# Editing an antibody against a HicB-like antitoxin

The target, a HicB-like antitoxin domain-containing protein from *Microvirga aerophila*: METIRLIVEKITLGEETAARVWSPDCSGLGIIAKSHEEAVTLANRAVADLRKSRGQDRPYETVVLRSTSDLSRRRRPGPQPLHR

The starting antibody Fv: VH: EVQLVESGGGLVQPGGSLRLSCAASGFTVSSYAIHWVRQAPGKGLEWVASISLRGGSTSYADSVKGRFTISADTSKNTAYLQMNSLRAEDTAVYYCARGHLSYIIANFLPSYMGYWGQGTLVTVSS VL: DIQMTQSPSSLSASVGDRVTITCRASQSISYNLAWYQQKPGKAPKLLIYSADLLESGVPSRFSGSRSGTDFTLTISSLQPEDFATYYCQQAYFFSPTITFGQGTKVEIK

Predicted complex (target, then binder):
Amino acid sequence: METIRLIVEKITLGEETAARVWSPDCSGLGIIAKSHEEAVTLANRAVADLRKSRGQDRPYETVVLRSTSDLSRRRRPGPQPLHR
Amino acid sequence: EVQLVESGGGLVQPGGSLRLSCAASGFTVSSYAIHWVRQAPGKGLEWVASISLRGGSTSYADSVKGRFTISADTSKNTAYLQMNSLRAEDTAVYYCARGHLSYIIANFLPSYMGYWGQGTLVTVSS
Amino acid sequence: DIQMTQSPSSLSASVGDRVTITCRASQSISYNLAWYQQKPGKAPKLLIYSADLLESGVPSRFSGSRSGTDFTLTISSLQPEDFATYYCQQAYFFSPTITFGQGTKVEIK
Repeated sequence: METIRLIVEKITLGEETAARVWSPDCSGLGIIAKSHEEAVTLANRAVADLRKSRGQDRPYETVVLRSTSDLSRRRRPGPQPLHR
Repeated sequence: EVQLVESGGGLVQPGGSLRLSCAASGFTVSSYAIHWVRQAPGKGLEWVASISLRGGSTSYADSVKGRFTISADTSKNTAYLQMNSLRAEDTAVYYCARGHLSYIIANFLPSYMGYWGQGTLVTVSS
Repeated sequence: DIQMTQSPSSLSASVGDRVTITCRASQSISYNLAWYQQKPGKAPKLLIYSADLLESGVPSRFSGSRSGTDFTLTISSLQPEDFATYYCQQAYFFSPTITFGQGTKVEIK
């Protein structure tokens, strides 16, 4: 059973709160969404799509990890959101 | 506020060329996919071309491949559609659109079109 | 290319009616589908993305659903401002092309 960690961080876009999700275990995953719930939903769908496109058909599960501003300073391999 | 303003449409003869501009404000063209979508009079929507500077990619509908070129100038925050060898069936209102809220995966950007310009009319007539 | 077959081509309805529009993809696109509304002389407006997620500012009477390659846009209680043409669009990010359905015109009865 492979584990895909989803790092979900609270961010601010202008004056609005949003969520960013990325994964050290799924290269290229980078999503900005309007909420934590939406980010997780979109990330789960994107992980499934990315793995299918890469021929990765082994069983896996996703695990959501929360990040605080202090934890977000610890860099992990993975893309940053483009919108800033 | 996010805005996209198309310009450069007009009347042109078959075989001619035209360059459309999509001036962006409220965001940077380097951060989002930019799309061109056209609509012939009384017809449905047809995707034409896309550019993602972040992803380093362009893509084209088969109907325009080899004739149209999409590009962007980050210093002017503007995307372009160069249209060569124009045909009557290219007659349409041309919209530019920005990709929806930064839903970005690797080199494949999501193609949900969250913001649209008001369009520019291109008429190809002999 | 991924073909998007939309039905019906047009329908007539009254204010307050429940309206359902369907779109079928020629191959699996997962959840990668959007719905747009377009009024005459205006640019399209995004309503639904990722098959069932409501765009900000869109009324909750709009909803989307997926069953395999079949996608549905539902308007639970049609309002006067909802008379428009609706398009589905595949957004399968591994496809080199983007494809719209042919549109569904919703007219006042």

In the starting model, the light chain lay along a target helix bearing E38, L42, R45, D49 and S53. The heavy chain's CDR-H3 loop met target G28 and G30, the strand residues I31 and I32, and L50 on the helix. Numbering runs sequentially along each chain, rather than by an antibody convention.

All structures and changes in binding were computed, not measured. Each candidate was made from the best design so far, the incumbent, and compared with it.

## Candidate 1

Heavy-chain S31→T/Y32→W with light-chain Y31→P pointed predicted binding sharply downward. No reliable pose emerged. Neither heavy-chain residue had held a steady contact, whereas light-chain Y31 had rested against target R45. Proline may have removed that support or distorted CDR-L1, but the edits were not separated.

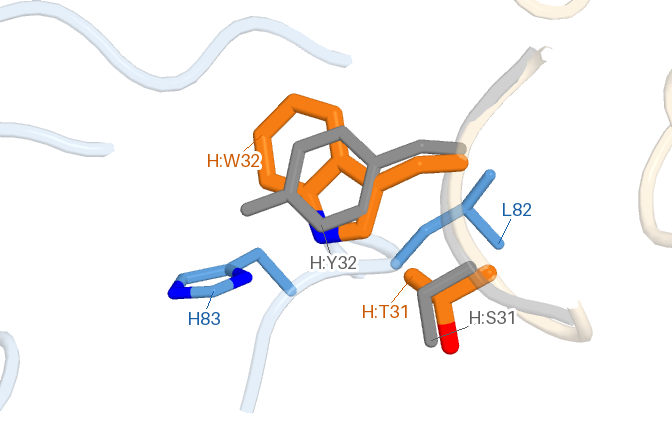
Heavy-chain S31→T/Y32→W laid onto the earlier pose near target L82 and H83, with old side chains gray, new ones orange and target residues blue. These views use one predicted model apiece and draw its polar contacts as dashes; the text counts only contacts that most of the models share.

## Candidate 2

The heavy-chain S102→M/A106→T and light-chain Y49→Q mutant was expected to bind far less avidly than the incumbent. Its placement was uncertain. Heavy-chain S102 had grazed target G30 and I32, and A106 had formed a backbone hydrogen bond with target G28. Light-chain Y49, a framework residue, had both pressed against and hydrogen-bonded to target E38. Crowding in CDR-H3 or loss of that ring could have been responsible.

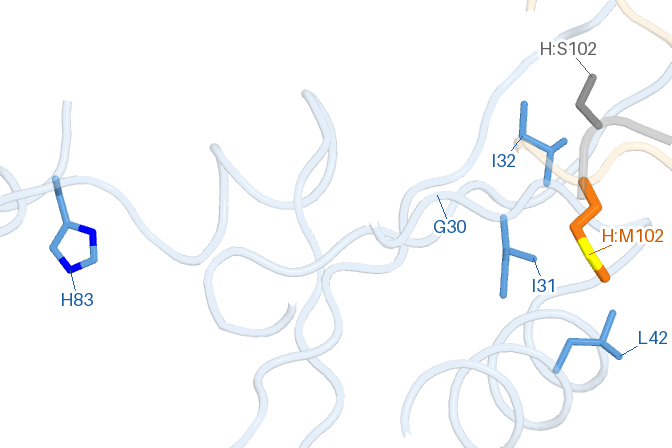
Heavy-chain S102→M beside target G30, I31, I32 and L42.

## Candidate 3

Light-chain Y49→A/D52→S/L53→Y was predicted to be strongly affinity-reducing. The model gave no trustworthy pose. Light-chain Y49 and L53 had covered target E38, L53 also reached target L42, and D52 had formed a salt bridge with target R45. Removing a ring and a complementary charge together plausibly undermined the hold on the helix.

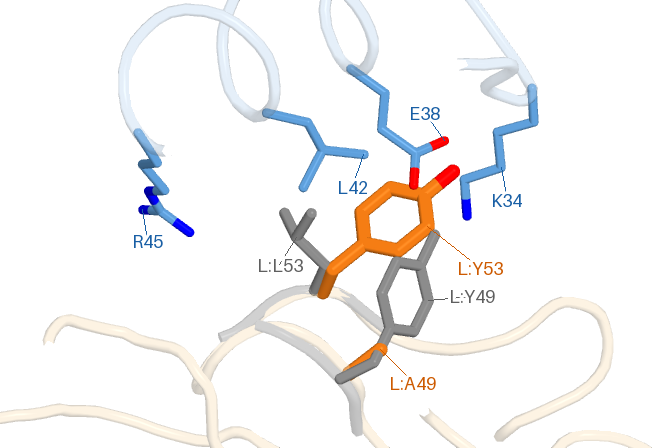
Light-chain Y49→A/L53→Y laid onto the earlier pose beside target K34, E38, L42 and R45.

## Candidate 4

Applied to the incumbent, light-chain S50→R heavily disfavored modelled binding. The complex had no dependable pose. The serine in CDR-L2 had hydrogen-bonded to target R45 through both backbone and side chain. Arginine probably brought too much bulk, along with a positive charge beside another.

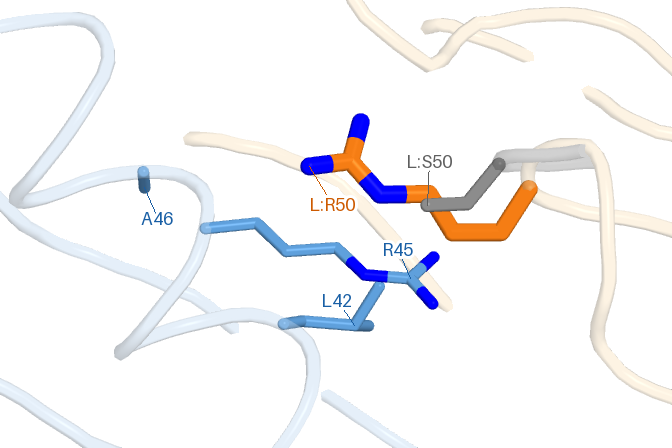
Light-chain S50→R near target L42, R45 and A46.

## Candidate 5

In silico, light-chain S30→G raised affinity for the target. The serine in CDR-L1 had hydrogen-bonded to target D49, which glycine only brushed. The contacts did not explain the gain, although glycine may have let the loop relax. This candidate became the incumbent.

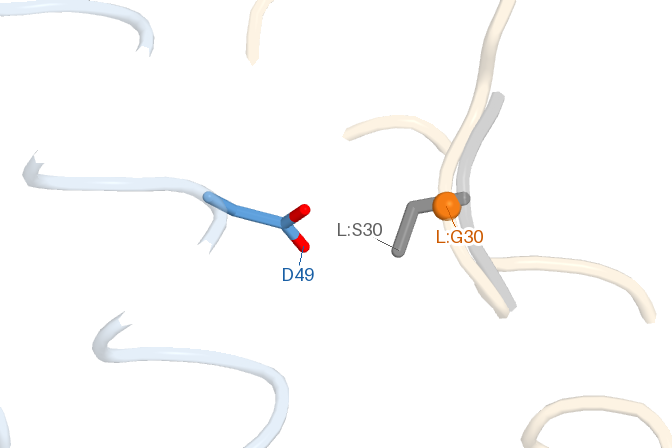
Light-chain S30→G beside target D49.

## Candidate 6

Heavy-chain R54→N with light-chain S50→Q/F94→Y was predicted to weaken binding. Heavy-chain position 54 had no steady contact either way. Light-chain Q50 kept the bonds to target R45 and reached L42, while light-chain Y94 added a hydrogen bond to target S53. However, the pose shifted: light-chain L53 left target L42, and light-chain L54 lost its backbone bond to target K34. The new contacts apparently did not repay that displacement.

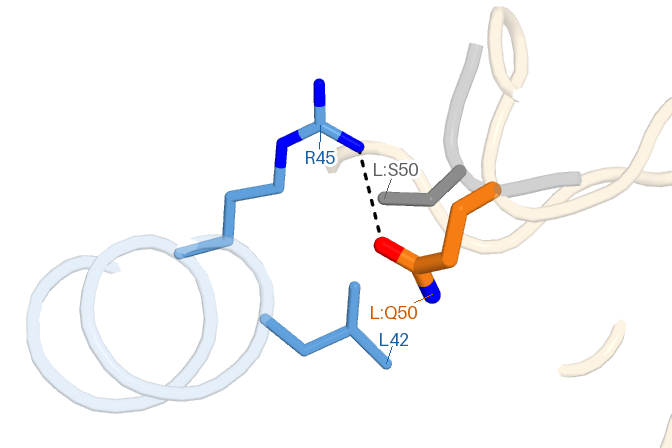
Light-chain S50→Q beside target L42 and R45.

## Candidate 7

For heavy-chain Y103→G/F108→G, the predicted direction of binding was upward. Heavy-chain Y103 had leaned on target I31; glycine instead made a backbone hydrogen bond with target I32. Position 108 had no steady contact before or after.

Heavy-chain L101 gained packing on target I32 and K34, and heavy-chain S102 bonded to target E38. Lost were heavy-chain I105's contact with target L50 and light-chain L54's bond to target K34. Shedding bulk probably let CDR-H3 pair more closely with the strand. Both edits were carried forward.

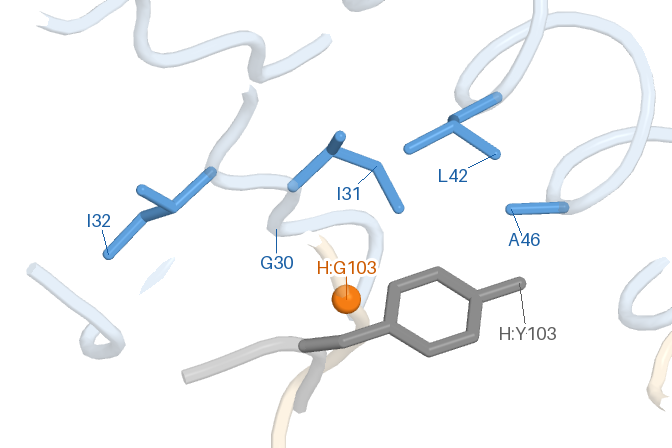
Heavy-chain Y103→G among target G30, I31, I32, L42 and A46.

## Candidate 8

The heavy-chain I105→V and light-chain N32→Q/E55→W mutant was expected to bind much less avidly than the incumbent. Heavy-chain V105 retained the backbone bond to target G30 and touched I32, and light-chain Q32 still bonded to target D49. Tryptophan, however, replaced light-chain E55's salt bridge to target K34 with no steady contact. Light-chain S28 also lost target K52, and light-chain F94 lost target D49. The missing charge pair was a plausible contributor.

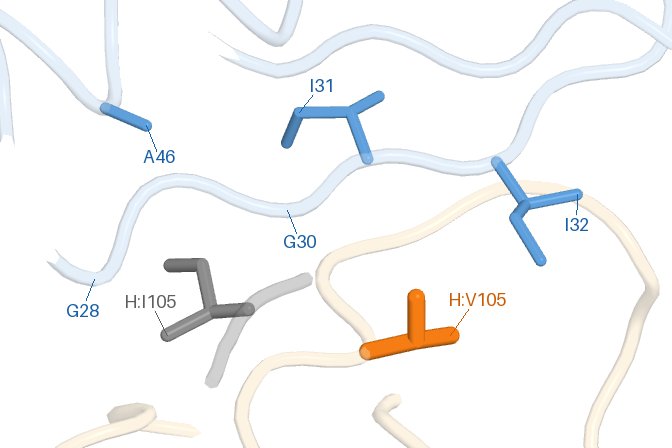
Heavy-chain I105→V near target G28, G30, I31 and I32.

## Candidate 9

Heavy-chain I104→Y/A106→G with light-chain F93→I was predicted to be affinity-enhancing. Heavy-chain Y104 kept isoleucine's packing on target I31 and added a hydrogen bond to the target G28 backbone, a dual role suited to a ring bearing a hydroxyl. Heavy-chain position 106 went from skimming target G28 to skimming G30. Light-chain I93 settled against target D49, where phenylalanine had by then no steady contact. All three edits entered the incumbent, their individual shares unknown.

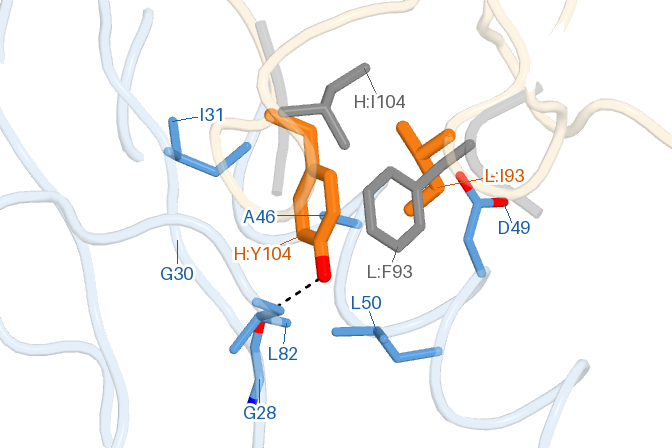
Heavy-chain I104→Y and light-chain F93→I near target G28, I31, D49 and L50.

## Candidate 10

Applied to the incumbent, heavy-chain Y104→L with light-chain F94→H strongly disfavored predicted binding. Leucine still touched target I31 but lacked a hydroxyl for the G28 backbone. Histidine bonded to and rested on target S53, yet gave up phenylalanine's packing on target D49 and L50. Light-chain E55's salt bridge to target K34 also vanished. Each replacement seemingly did only part of its predecessor's job.

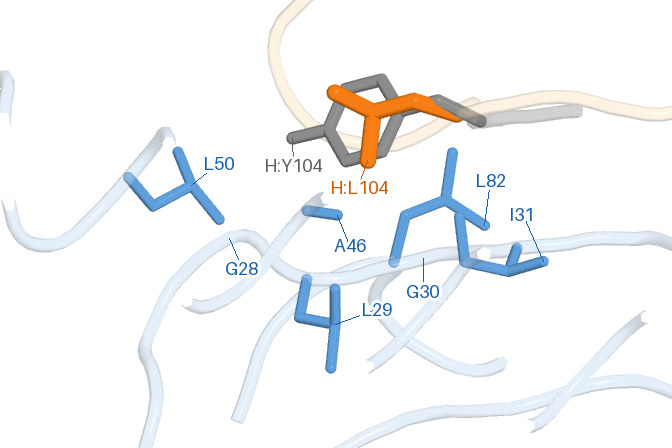
Heavy-chain Y104→L near target G28, G30, I31 and L50.

## Candidate 11

In silico, heavy-chain S102→Y/I105→T/G106→F greatly lowered affinity. Y102 traded serine's bond to target E38 for packing on target I32, A33 and K34. T105 bonded to the target G30 backbone but lost isoleucine's packing, while F106 reached target G28 and L50.

The pose moved. Light-chain L53 and L54 regained target E38 and K34, respectively, but heavy-chain Y32 lost its hydrogen bond to target E16, and heavy-chain L101 left target A18 and K34. The added rings may have pried the loop out of place.

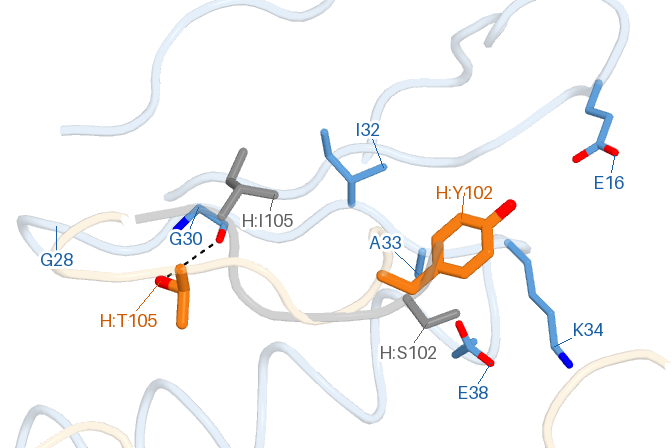
Heavy-chain S102→Y/I105→T near target G30, I32, A33, K34 and E38.

## Candidate 12

Heavy-chain G103→S with light-chain A91→G was predicted to weaken binding. Serine preserved the backbone bond to target I32, light-chain position 91 remained without steady contact, and light-chain L53 gained target E38. The contacts left the decline unexplained; a changed backbone preference in either loop was possible.

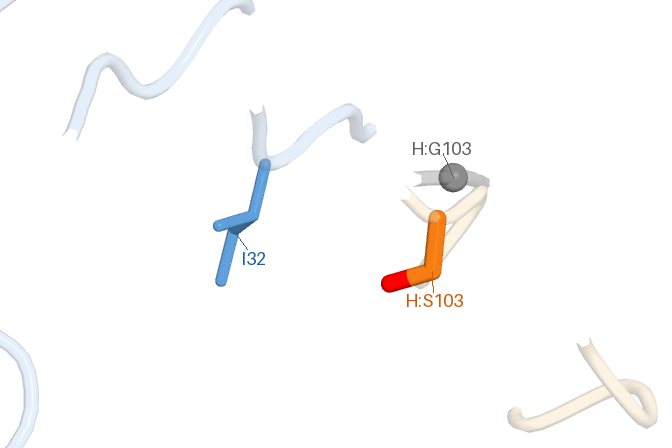
Heavy-chain G103→S beside target I32.

## Candidate 13

For light-chain N32→Y, computed binding moved downward. Tyrosine bonded to target D49, as asparagine had, and also lay against it. Light-chain L53 gained target E38, but light-chain I93 lost target D49 and light-chain S28 lost its hydrogen bond to target K52. The larger side chain apparently displaced useful neighbors.

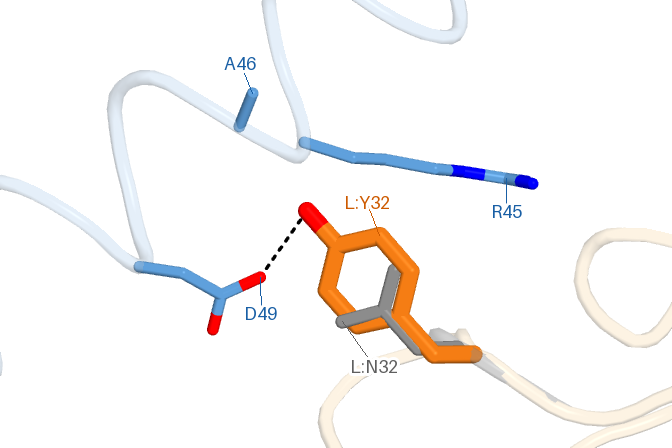
Light-chain N32→Y near target R45, A46 and D49.

## Candidate 14

The heavy-chain G103→F mutant was expected to bind less avidly than the incumbent. The ring reached target L42, but the backbone bond to target I32 disappeared and the pose shifted. Heavy-chain I105 and G106 gained contacts with target A46 and G28, while heavy-chain Y32, L101 and Y104 lost target E16, A18 and G28, respectively. Together with the tyrosine and serine versions, this suggested that position 103 worked best without a side chain.

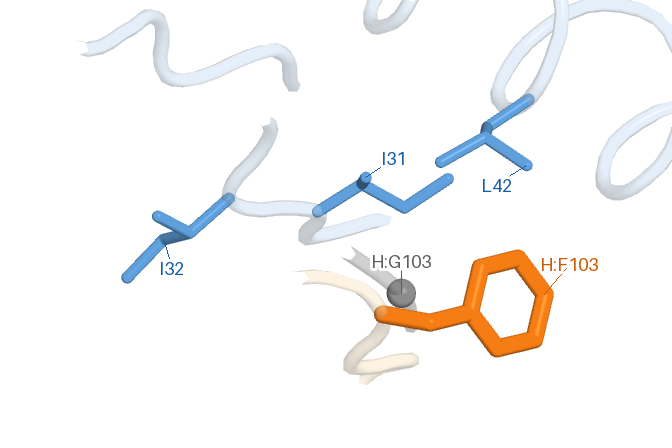
Heavy-chain G103→F near target I31, I32 and L42.

## Candidate 15

Heavy-chain R54→K/S102→T/G106→S was predicted to be severely affinity-reducing. K54 lost arginine's faint contact with target L13 and I32. T102 kept the bond to target E38 and added packing on A33 and L42, while S106 bonded to the target G28 backbone. Heavy-chain Y104 gained target A46 and light-chain L53 gained target E38. Yet heavy-chain Y32 and L101 again lost target E16 and A18, suggesting that these peripheral contacts marked a well-seated heavy chain.

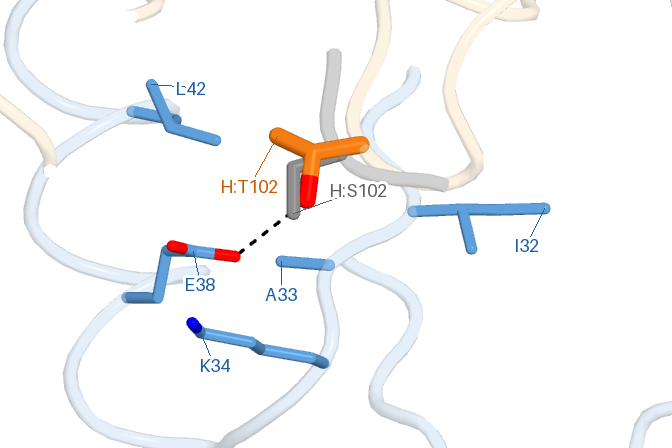
Heavy-chain S102→T among target I32, A33, K34, E38 and L42.

## What the target wants

Candidate 9 was the best overall, carrying heavy-chain Y103→G/I104→Y/A106→G/F108→G and light-chain S30→G/F93→I. Its interface was modelled confidently, and its predicted binding far exceeded that of the start.

Its sequence: VH: EVQLVESGGGLVQPGGSLRLSCAASGFTVSSYAIHWVRQAPGKGLEWVASISLRGGSTSYADSVKGRFTISADTSKNTAYLQMNSLRAEDTAVYYCARGHLSGYIGNGLPSYMGYWGQGTLVTVSS VL: DIQMTQSPSSLSASVGDRVTITCRASQSIGYNLAWYQQKPGKAPKLLIYSADLLESGVPSRFSGSRSGTDFTLTISSLQPEDFATYYCQQAYIFSPTITFGQGTKVEIK

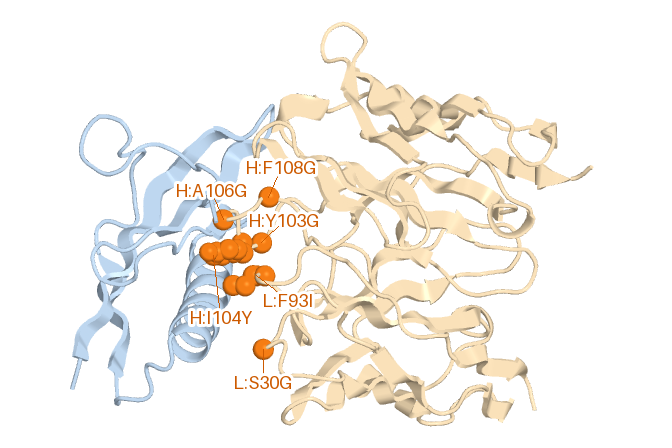
The final complex, with the target pale blue, the binder pale orange and side chains differing from the start as orange spheres.

Along the target's strands, the predictions favored a slim CDR-H3, with heavy-chain G103 and I105 pairing backbone to backbone with target I32 and G30. Heavy-chain S102 offered a small hydroxyl to target E38, and Y104 combined packing on target I31 with a bond to G28. Hydrophobic heavy-chain L101 covered target L13, A18, I32 and K34, while heavy-chain Y32 bonded to target E16.

On the light chain, they favored acidic D52 and E55 opposite target R45 and K34, and compact polar S50, N32 and S28 opposite target R45, D49 and K52. Tyrosines Y31 and Y49 met target R45 and E38. Nonpolar light-chain L53 covered target L42, I93 met target D49, and F94 spanned target D49, L50 and S53.

The predictions most directly disfavored arginine at light-chain 50 and large rings at light-chain 32 or heavy-chain 103. Combined edits also cautioned against enlarging heavy-chain 102 or 106, replacing light-chain Y49, or removing either salt bridge. Extra local contacts were generally a poor trade when they unseated their neighbors.